# Nanobody variants against a PIN domain-containing protein

The target was a PIN domain-containing protein with this sequence: MSSNFTVIYDACVLYPAPLRDLLMRLALTDLYRARWTDMIHDEWMRNVLKQRPDLQAEDLERTRSLMNAHVRDSLVTGFEHLIPSVELPDTDDRHVVAAAIHGGASLIVTFNLKDFPPDQLKRYNLAAQHPDDFIFDLLDLHAARVCEAAANHRRSLKNPPKTVDEYLDTLLKQGLTQTVGQLREWKVAI

The starting nanobody, numbered sequentially along its chain, was: EVQLLESGGGLVQPGGSLRLSCAASGFIFGMNAMSWVRQAPGKGPEWVSGIRVSNGRTYYADSVQGRFTISRDNSKNTLYLQMNSLRAEDTAVYYCARSVVTRDSDGRRYFYVLSRGQGTLVTVSS

Backbone model:
Amino acid sequence: MSSNFTVIYDACVLYPAPLRDLLMRLALTDLYRARWTDMIHDEWMRNVLKQRPDLQAEDLERTRSLMNAHVRDSLVTGFEHLIPSVELPDTDDRHVVAAAIHGGASLIVTFNLKDFPPDQLKRYNLAAQHPDDFIFDLLDLHAARVCEAAANHRRSLKNPPKTVDEYLDTLLKQGLTQTVGQLREWKVAI
Amino acid sequence: EVQLLESGGGLVQPGGSLRLSCAASGFIFGMNAMSWVRQAPGKGPEWVSGIRVSNGRTYYADSVQGRFTISRDNSKNTLYLQMNSLRAEDTAVYYCARSVVTRDSDGRRYFYVLSRGQGTLVTVSS
């Protein structure tokens, strides 16, 4: 039986390619169910193209399609009617909470914890968690599965190939301090 | 519906021991961090101890470090708190809490309480 734990990925954790790729591979482990929306896709893709105008939108559309196809039931639709009833400090983040409610998620994975105050999320039976804490919890749950996902991710990097230390430094730059610290103790598995 | 049912409280002499239990249902126990929170008469809630998900890193408030041990049995959906060397200041209602490890505005990690039980009273008195 796969995990019944469901999370929403906020756009900010999908924006950096190294973290996005790792989070996709982790979603395939069946340790939890990952969900997102077209609004979330639009936001991270828009931000990528703004920072890297040399990239082609059609390549990002391909990435988006692969994400939706590989992670079963990941795309939440029909949540927009809930947006006006959500209270948050930044009204532009209400769609994430609305999607979490509609999609049956209990956790929002985000860097922007200030935008998801615990007192306001509690009324929706939701919590927000920094991606470092999220992945570190997965390591505590199933270290072998997480290490395998990281190893597969590192081996997929070809331009250029990365050593274990270079790969972990990449993750450290994404703010995954606890996660990297633990993975360094298990470098042979990566 | 999330349900957390604490038991094992009672009256104990200083220096004594008690073991608290918490039966959990209505959520995936092994996927949640868990904590114990206590509330002494006339005071606000105080976090006592926490345990991360299944493989079980444990954390303690300074006031109980070395005396209390948190543990979990995921096969029985049960959280435990072994309390040794009890002191009068440990007198409180003890609550089992379903939690998430998250961060405050300064980036400091803590156990955020999502829900808690009704509590069990521990009285340490001679």
């Amino acid at each position: 039986m796969s995990s019944n734990f469901t999370v929403i990925y906020d756009a900010c954790v999908l924006y950096p390619a190294p973290l996005r790729d790792l989070l996709m591979r982790l979603a395939l482990t069946d340790l939890y169910r990952a969900r997102w929306t077209d609004m979330i896709h639009d936001e991270w893709m828009r931000n990528v193209l703004k920072q890297r105008p040399d990239l082609q939108a059609e390549d990002l559309e391909r990435t988006r399609s692969l994400m939706n196809a590989h992670v079963r039931d990941s795309l939440v639709t029909g949540f927009e009617h809930l947006i006006p009833s959500v209270e948050l400090p930044d009204t532009d983040d209400r769609h994430v909470v609305a999607a979490a409610i509609h999609g049956g998620a209990s956790l929002i994975v985000t860097f922007n914890l200030k935008d998801f105050p615990p007192d306001q999320l509690k009324r929706y039976n939701l919590a927000a968690q920094h991606p470092d804490d999220f992945i570190f919890d997965l390591l505590d749950l199933h270290a072998a599965r997480v290490c395998e996902a990281a190893a597969n991710h590192r081996r997929s990097l070809k331009n250029p190939p990365k050593t274990v230390d270079e790969y972990l430094d990449t993750l450290l730059k994404q703010g995954l301090t606890q996660t990297v610290g633990q993975l360094r103790e298990w470098k042979v598995a990566i | 519906e999330v349900q957390l049912l604490e038991s094992g409280g009672g009256l104990v002499q200083p220096g004594g021991s008690l073991r608290l239990s918490c039966a959990a249902s209505g959520f995936i126990f092994g996927m949640n961090a868990m904590s114990w929170v206590r509330q002494a008469p006339g005071k606000g809630p105080e976090w006592v101890s926490g345990i991360r998900v299944s493989n079980g890193r444990t954390y303690y408030a300074d006031s109980v470090q070395g005396r209390f041990t948190i543990s979990r049995d995921n096969s029985k959906n049960t959280l435990y708190l072994q309390m040794n060397s009890l002191r009068a200041e440990d007198t409180a209602v003890y609550y089992c809490a379903r939690s998430v490890v998250t961060r405050d505005s300064d980036g400091r990690r803590y156990f955020y309480v999502l829900s808690r039980g009704q509590g069990t009273l521990v009285t340490v008195s001679s």

Every structure and every judgement of binding below came from prediction rather than measurement.

## R57S

Binder R57 in CDR2, here replaced by serine, had rested against target F136, formed a salt bridge with D140 and hydrogen-bonded to Q182. Computed binding went down, and the starting design was retained. S57 had no stable contact with the target, and the nanobody adopted a different pose. Serine was probably too short to cover the F136 ring.

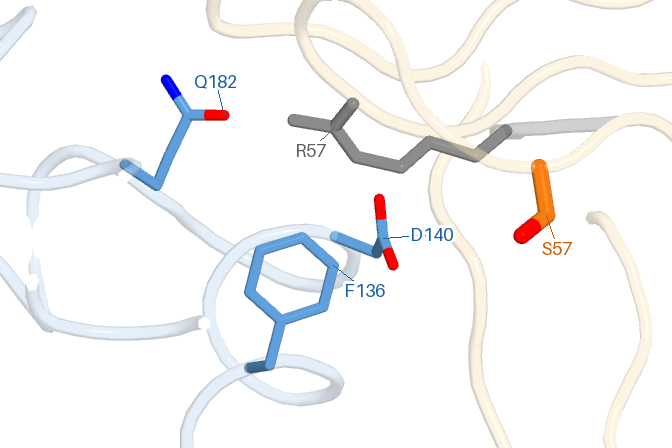
R57S near target F136, D140 and Q182, with the old side chain in gray, the new one in orange and target residues in blue. Dashes in these pictures mark polar contacts in a single prediction; a bond that most other predictions lack is treated as absent in the text.

## L114Y

Tyrosine replaced binder L114, a CDR3 residue that lay against A127 on a target strand. The predicted effect was positive, and this variant became the best design so far. Y114 only grazed target K122, so its contacts did not explain the gain.

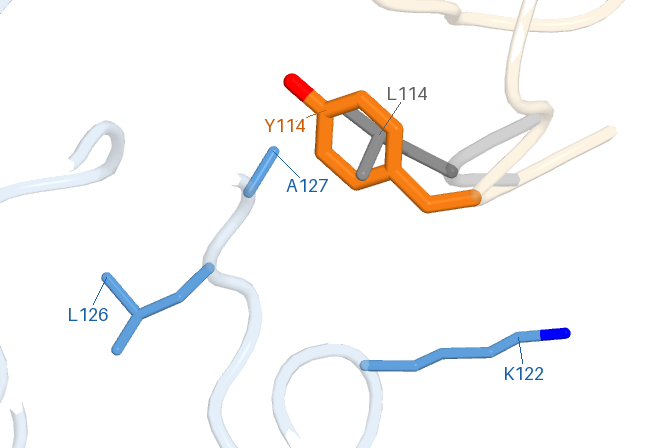
L114Y beside target K122, L126 and A127.

## D106S

This edit removed the negative charge of binder D106 in CDR3, which had no consistent partner on the target. Computed binding went down sharply, and aspartate was kept. The variant could not be placed on the target with confidence. Interface contacts offered no explanation, although D106 may have helped to hold the arginine-rich loop in shape.

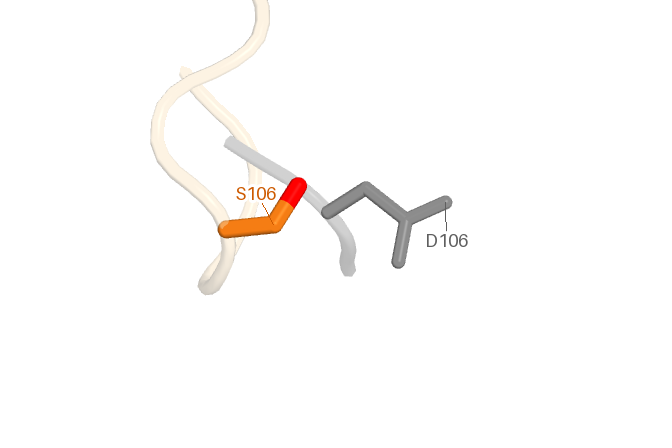
D106S, with no target residue close enough to be drawn.

## R52G

In CDR2, binder R52 leaned on target F136, paired with the charge of D137 and hydrogen-bonded to Q178. Changing it to glycine had a strongly negative predicted effect, and the edit was dropped. No reliable pose emerged. The arginine likely served as an anchor, combining nonpolar contact, charge pairing and hydrogen bonding in one side chain, none of which glycine could replace.

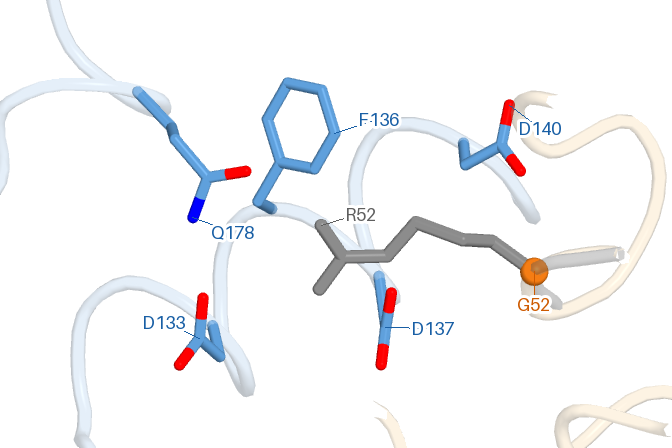
R52G overlaid on the earlier pose, with target D133, F136, D137 and Q178.

## Y112D

Aspartate took the place of binder Y112 in CDR3, which sat against target P118 and hydrogen-bonded to its backbone. Computed binding fell far below that of the best design so far, so tyrosine stayed. The modelled complex was too uncertain to assign contacts. Aromatic rings pack well against proline, and a small, charged side chain was probably a poor substitute.

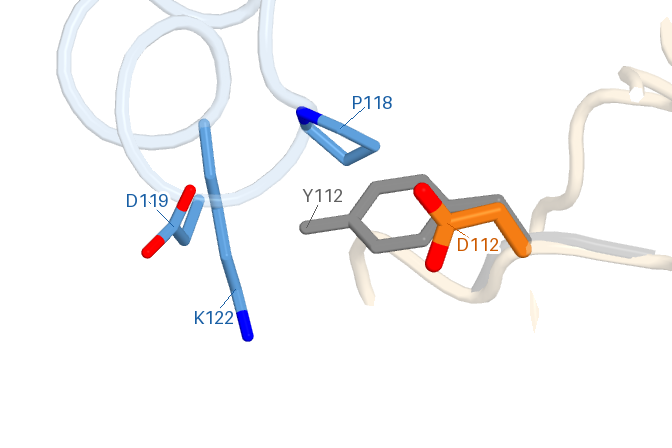
Y112D overlaid on the earlier pose, with target P118, D119 and K122.

## V53G

Binder V53 in CDR2, in contact with D137 on a target helix, was reduced to glycine. The predicted effect was negative, and valine was retained. G53 made only glancing contact with target D140 and L141. Losing the branched side chain may have loosened the fit against the helix and made CDR2 more flexible.

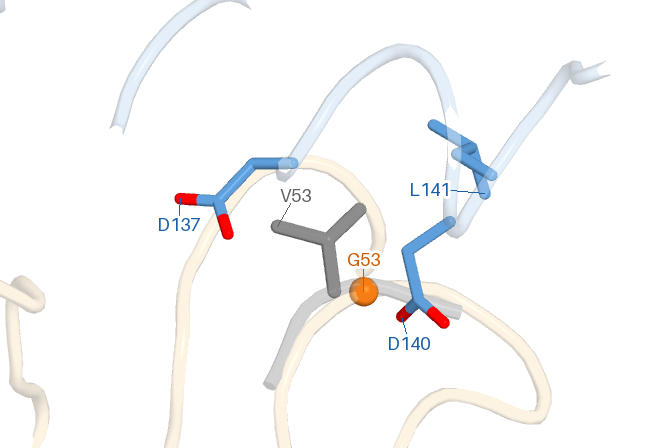
V53G next to target D137, D140 and L141.

## R109H

Histidine was substituted for binder R109 in CDR3, which formed salt bridges with target D132 and D133 and lay against Q178. Computed binding went down by a wide margin, and the variant was set aside. It had no dependable placement on the target. Being shorter and mostly neutral, histidine presumably lacked the reach and charge to engage these residues.

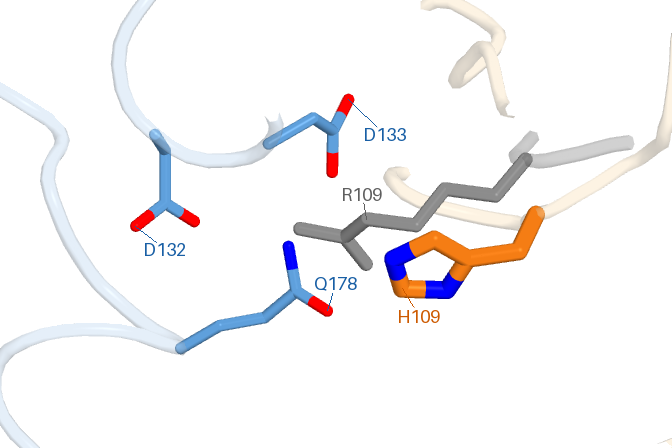
R109H overlaid on the earlier pose, with target D132, D133 and Q178.

## R109G

The same binder arginine, still engaging target D132, D133 and Q178, was next changed to glycine. The predicted effect was again strongly negative, leaving R109 in place. This pose was also uncertain. Since removing the side chain was costly too, the loss of arginine seemed a likelier cause of both results than a clash with the histidine ring.

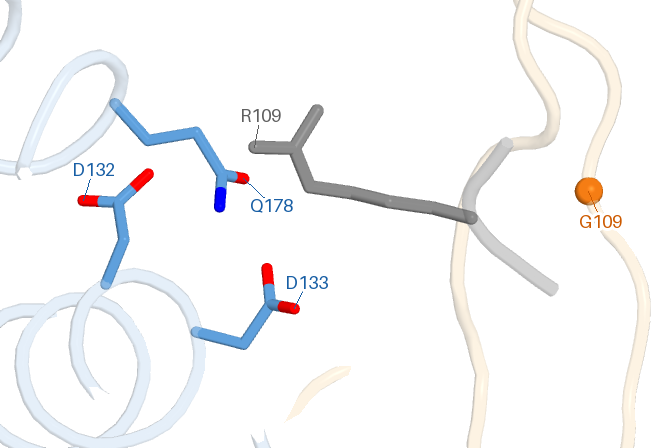
R109G overlaid on the earlier pose, with target D132, D133 and Q178.

## G30I

Binder G30 in CDR1, which just brushed target L141, became isoleucine. Computed binding went up, and G30I joined L114Y in the best design so far. I30 settled against L141, and this pairing of nonpolar side chains plausibly contributed to the gain. Other contacts also moved: binder I28 left target S3, while binder Y112 gained contact with target K122 and lost its hydrogen bond to the P118 backbone.

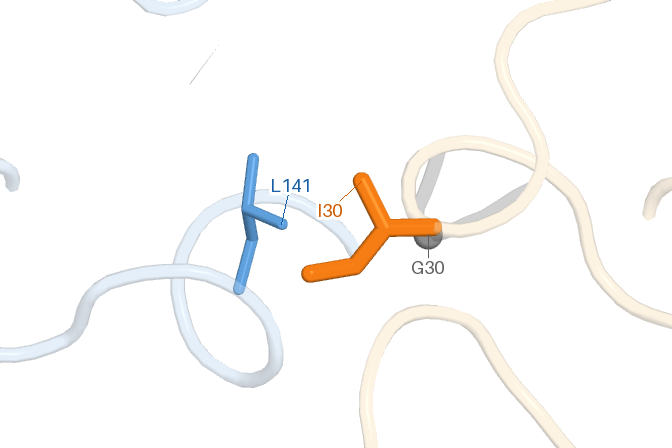
G30I beside target L141.

## Y112D, second variant

Aspartate was tried again at binder Y112, which now touched target P118, K122 and A127 and hydrogen-bonded to the backbones of K122 and L126. The predicted effect was large and negative, so the edit was not kept. In a shifted pose, D112 stayed against P118 and formed a salt bridge with K122. That charge pair apparently could not make up for the broad surface and reach of tyrosine.

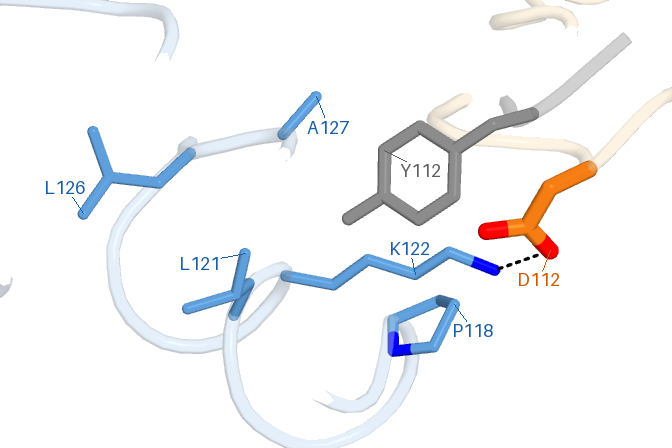
Y112D among target P118, L121, K122, L126 and A127.

## Y112T

Threonine then replaced binder Y112, which had the same contacts with target P118, K122, L126 and A127. Computed binding went down steeply, and the best design so far was unchanged. T112 held only the P118 contact. Together with the aspartate variants, this suggested that the site favored a large ring, and that a hydroxyl on a short side chain was not enough.

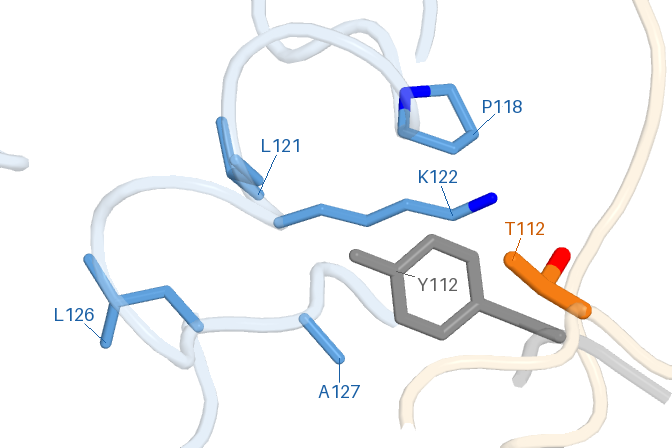
Y112T among target P118, L121, K122, L126 and A127.

## T102F

Binder T102 in CDR3 hydrogen-bonded to the backbone of A128 on the target strand. Its replacement by phenylalanine had a strongly negative predicted effect and was discarded. The prediction gave no trustworthy arrangement of the two chains. The phenylalanine side chain could not form a hydrogen bond, and its bulk may also have kept CDR3 from lying close to the strand.

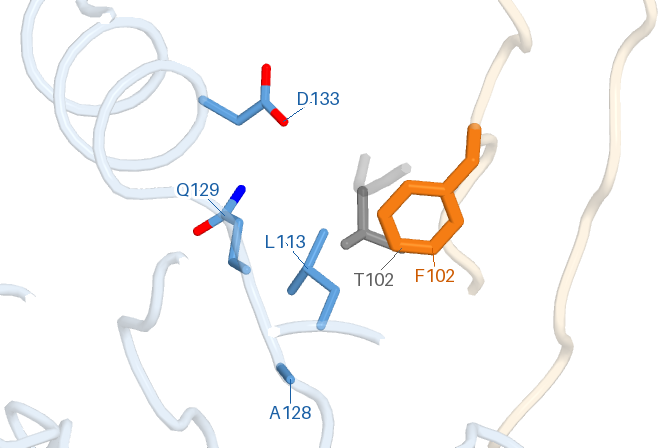
T102F overlaid on the earlier pose, with target L113, A128, Q129 and D133.

## G56R

Arginine was introduced at binder G56, a CDR2 position in marginal contact with target D140. The predicted effect was positive, and the edit was carried forward with L114Y and G30I. R56 itself still only skimmed D140. Nearby, however, binder V53 gained contacts with target D140 and L141, and binder S54 hydrogen-bonded to D140, while binder I30, M31 and S54 lost their packing against L141. The gain may have come from this reseating of CDR2, or from added positive charge near an acidic helix.

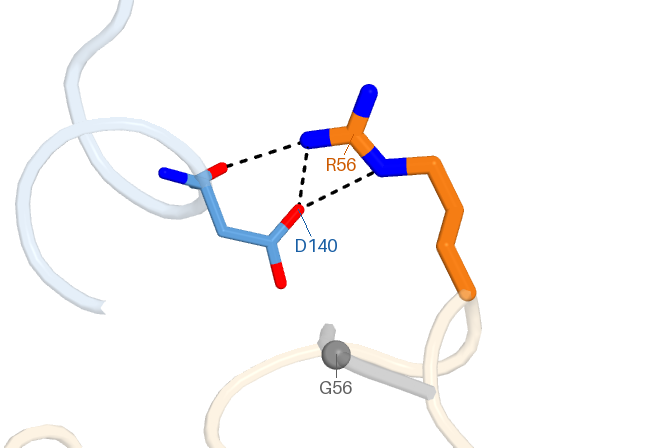
G56R near target D140, with the earlier binder laid onto the new pose.

## I28T

In CDR1, binder I28 lay against N4 and F5 in the target's N-terminal loop and was exchanged for threonine. Computed binding stayed about level, and the edit was not adopted. T28 kept the F5 contact but not the one with N4, and binder M31 picked up target L138. Threonine, branched like isoleucine, probably preserved enough of the packing.

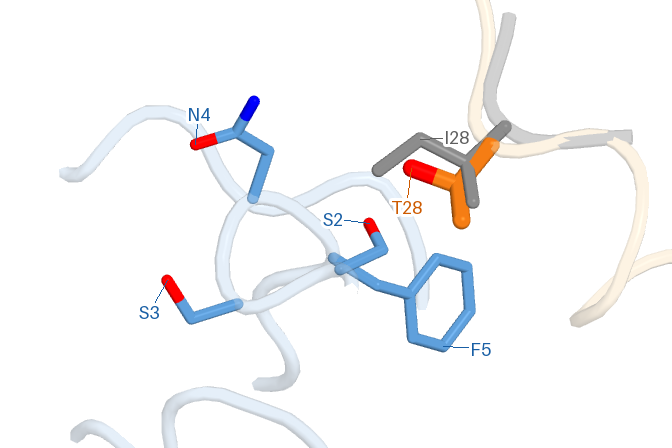
I28T alongside target S2, S3, N4 and F5.

## R57E

Glutamate reversed the charge of binder R57, which by this stage touched target F136 and hydrogen-bonded to Q182 but no longer paired with D140. The predicted effect was roughly neutral, and arginine remained. E57 still rested on F136, without the Q182 bond. Set beside R57S, this suggested that reaching F136 mattered more than charge, although the two edits were made in different backgrounds.

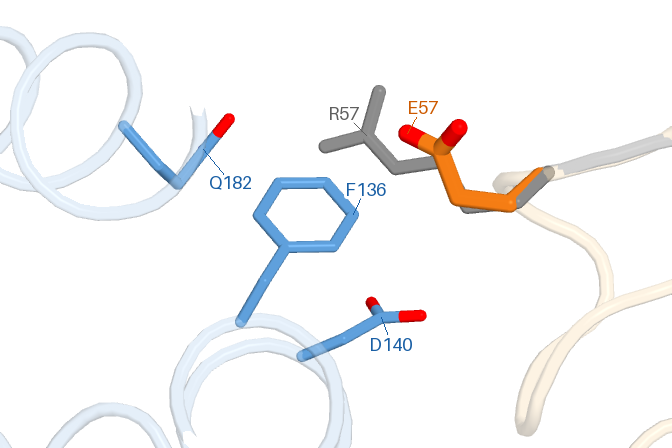
R57E near target F136, D140 and Q182.

## R103T

Binder R103 in CDR3, here shortened to threonine, had contacted target L113 and H130 and formed salt bridges with D132 and D133. Computed binding was essentially unchanged, so the best design so far stood. T103 barely reached L113. Binder R109, however, traded its hydrogen bond to target Q178 for packing and a salt bridge with D133, and binder I30 returned to target L141. These adjustments may have offset the lost contacts.

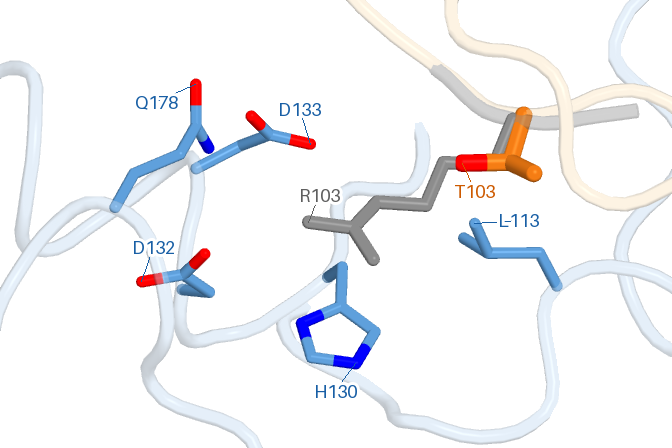
R103T with target L113, H130, D132, D133 and Q178.

## Resulting design

The best design overall combined L114Y, G30I and G56R. Its computed binding was far above that of the starting nanobody, and its interface was predicted with confidence.

Its sequence was: EVQLLESGGGLVQPGGSLRLSCAASGFIFIMNAMSWVRQAPGKGPEWVSGIRVSNRRTYYADSVQGRFTISRDNSKNTLYLQMNSLRAEDTAVYYCARSVVTRDSDGRRYFYVYSRGQGTLVTVSS

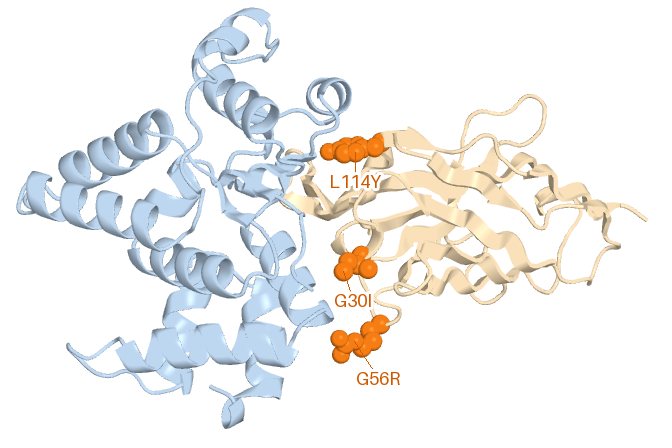
The whole final complex, with the target in pale blue, the binder in pale orange and the side chains from G30I, G56R and L114Y as orange spheres.

## What the predictions favored

The predictions favored long, positively charged side chains facing the target's acidic helix, which carried D132, D133, D137 and D140, and the neighboring Q178. Binder R52 and R109 appeared especially important, even though R109 ended up engaging Q178 rather than the aspartates. Arginine was also preferred to glycine at binder position 56. Not every salt bridge was needed: R103 could give way to threonine with R109 present, and position 57 seemed mainly to need enough length to reach target F136.

Around this charged center, the favored binder offered nonpolar and aromatic surfaces: Y112 against target P118, V53 against the acidic helix, and isoleucine or threonine at position 28 against target F5. Isoleucine at 30 and tyrosine at 114 also raised computed binding, though neither held a firm target contact in the final model. Along the target strand, binder V100 and V101 supplied packing and a backbone hydrogen bond, and small, polar threonine was preferred to phenylalanine at 102.

The predictions argued against shortening R52 or R109, placing glycine at 53 or serine at 57, putting a small polar residue at 112, or adding a bulky ring at 102. They also favored keeping D106, a reminder that a binder loop residue can matter without steadily touching the target.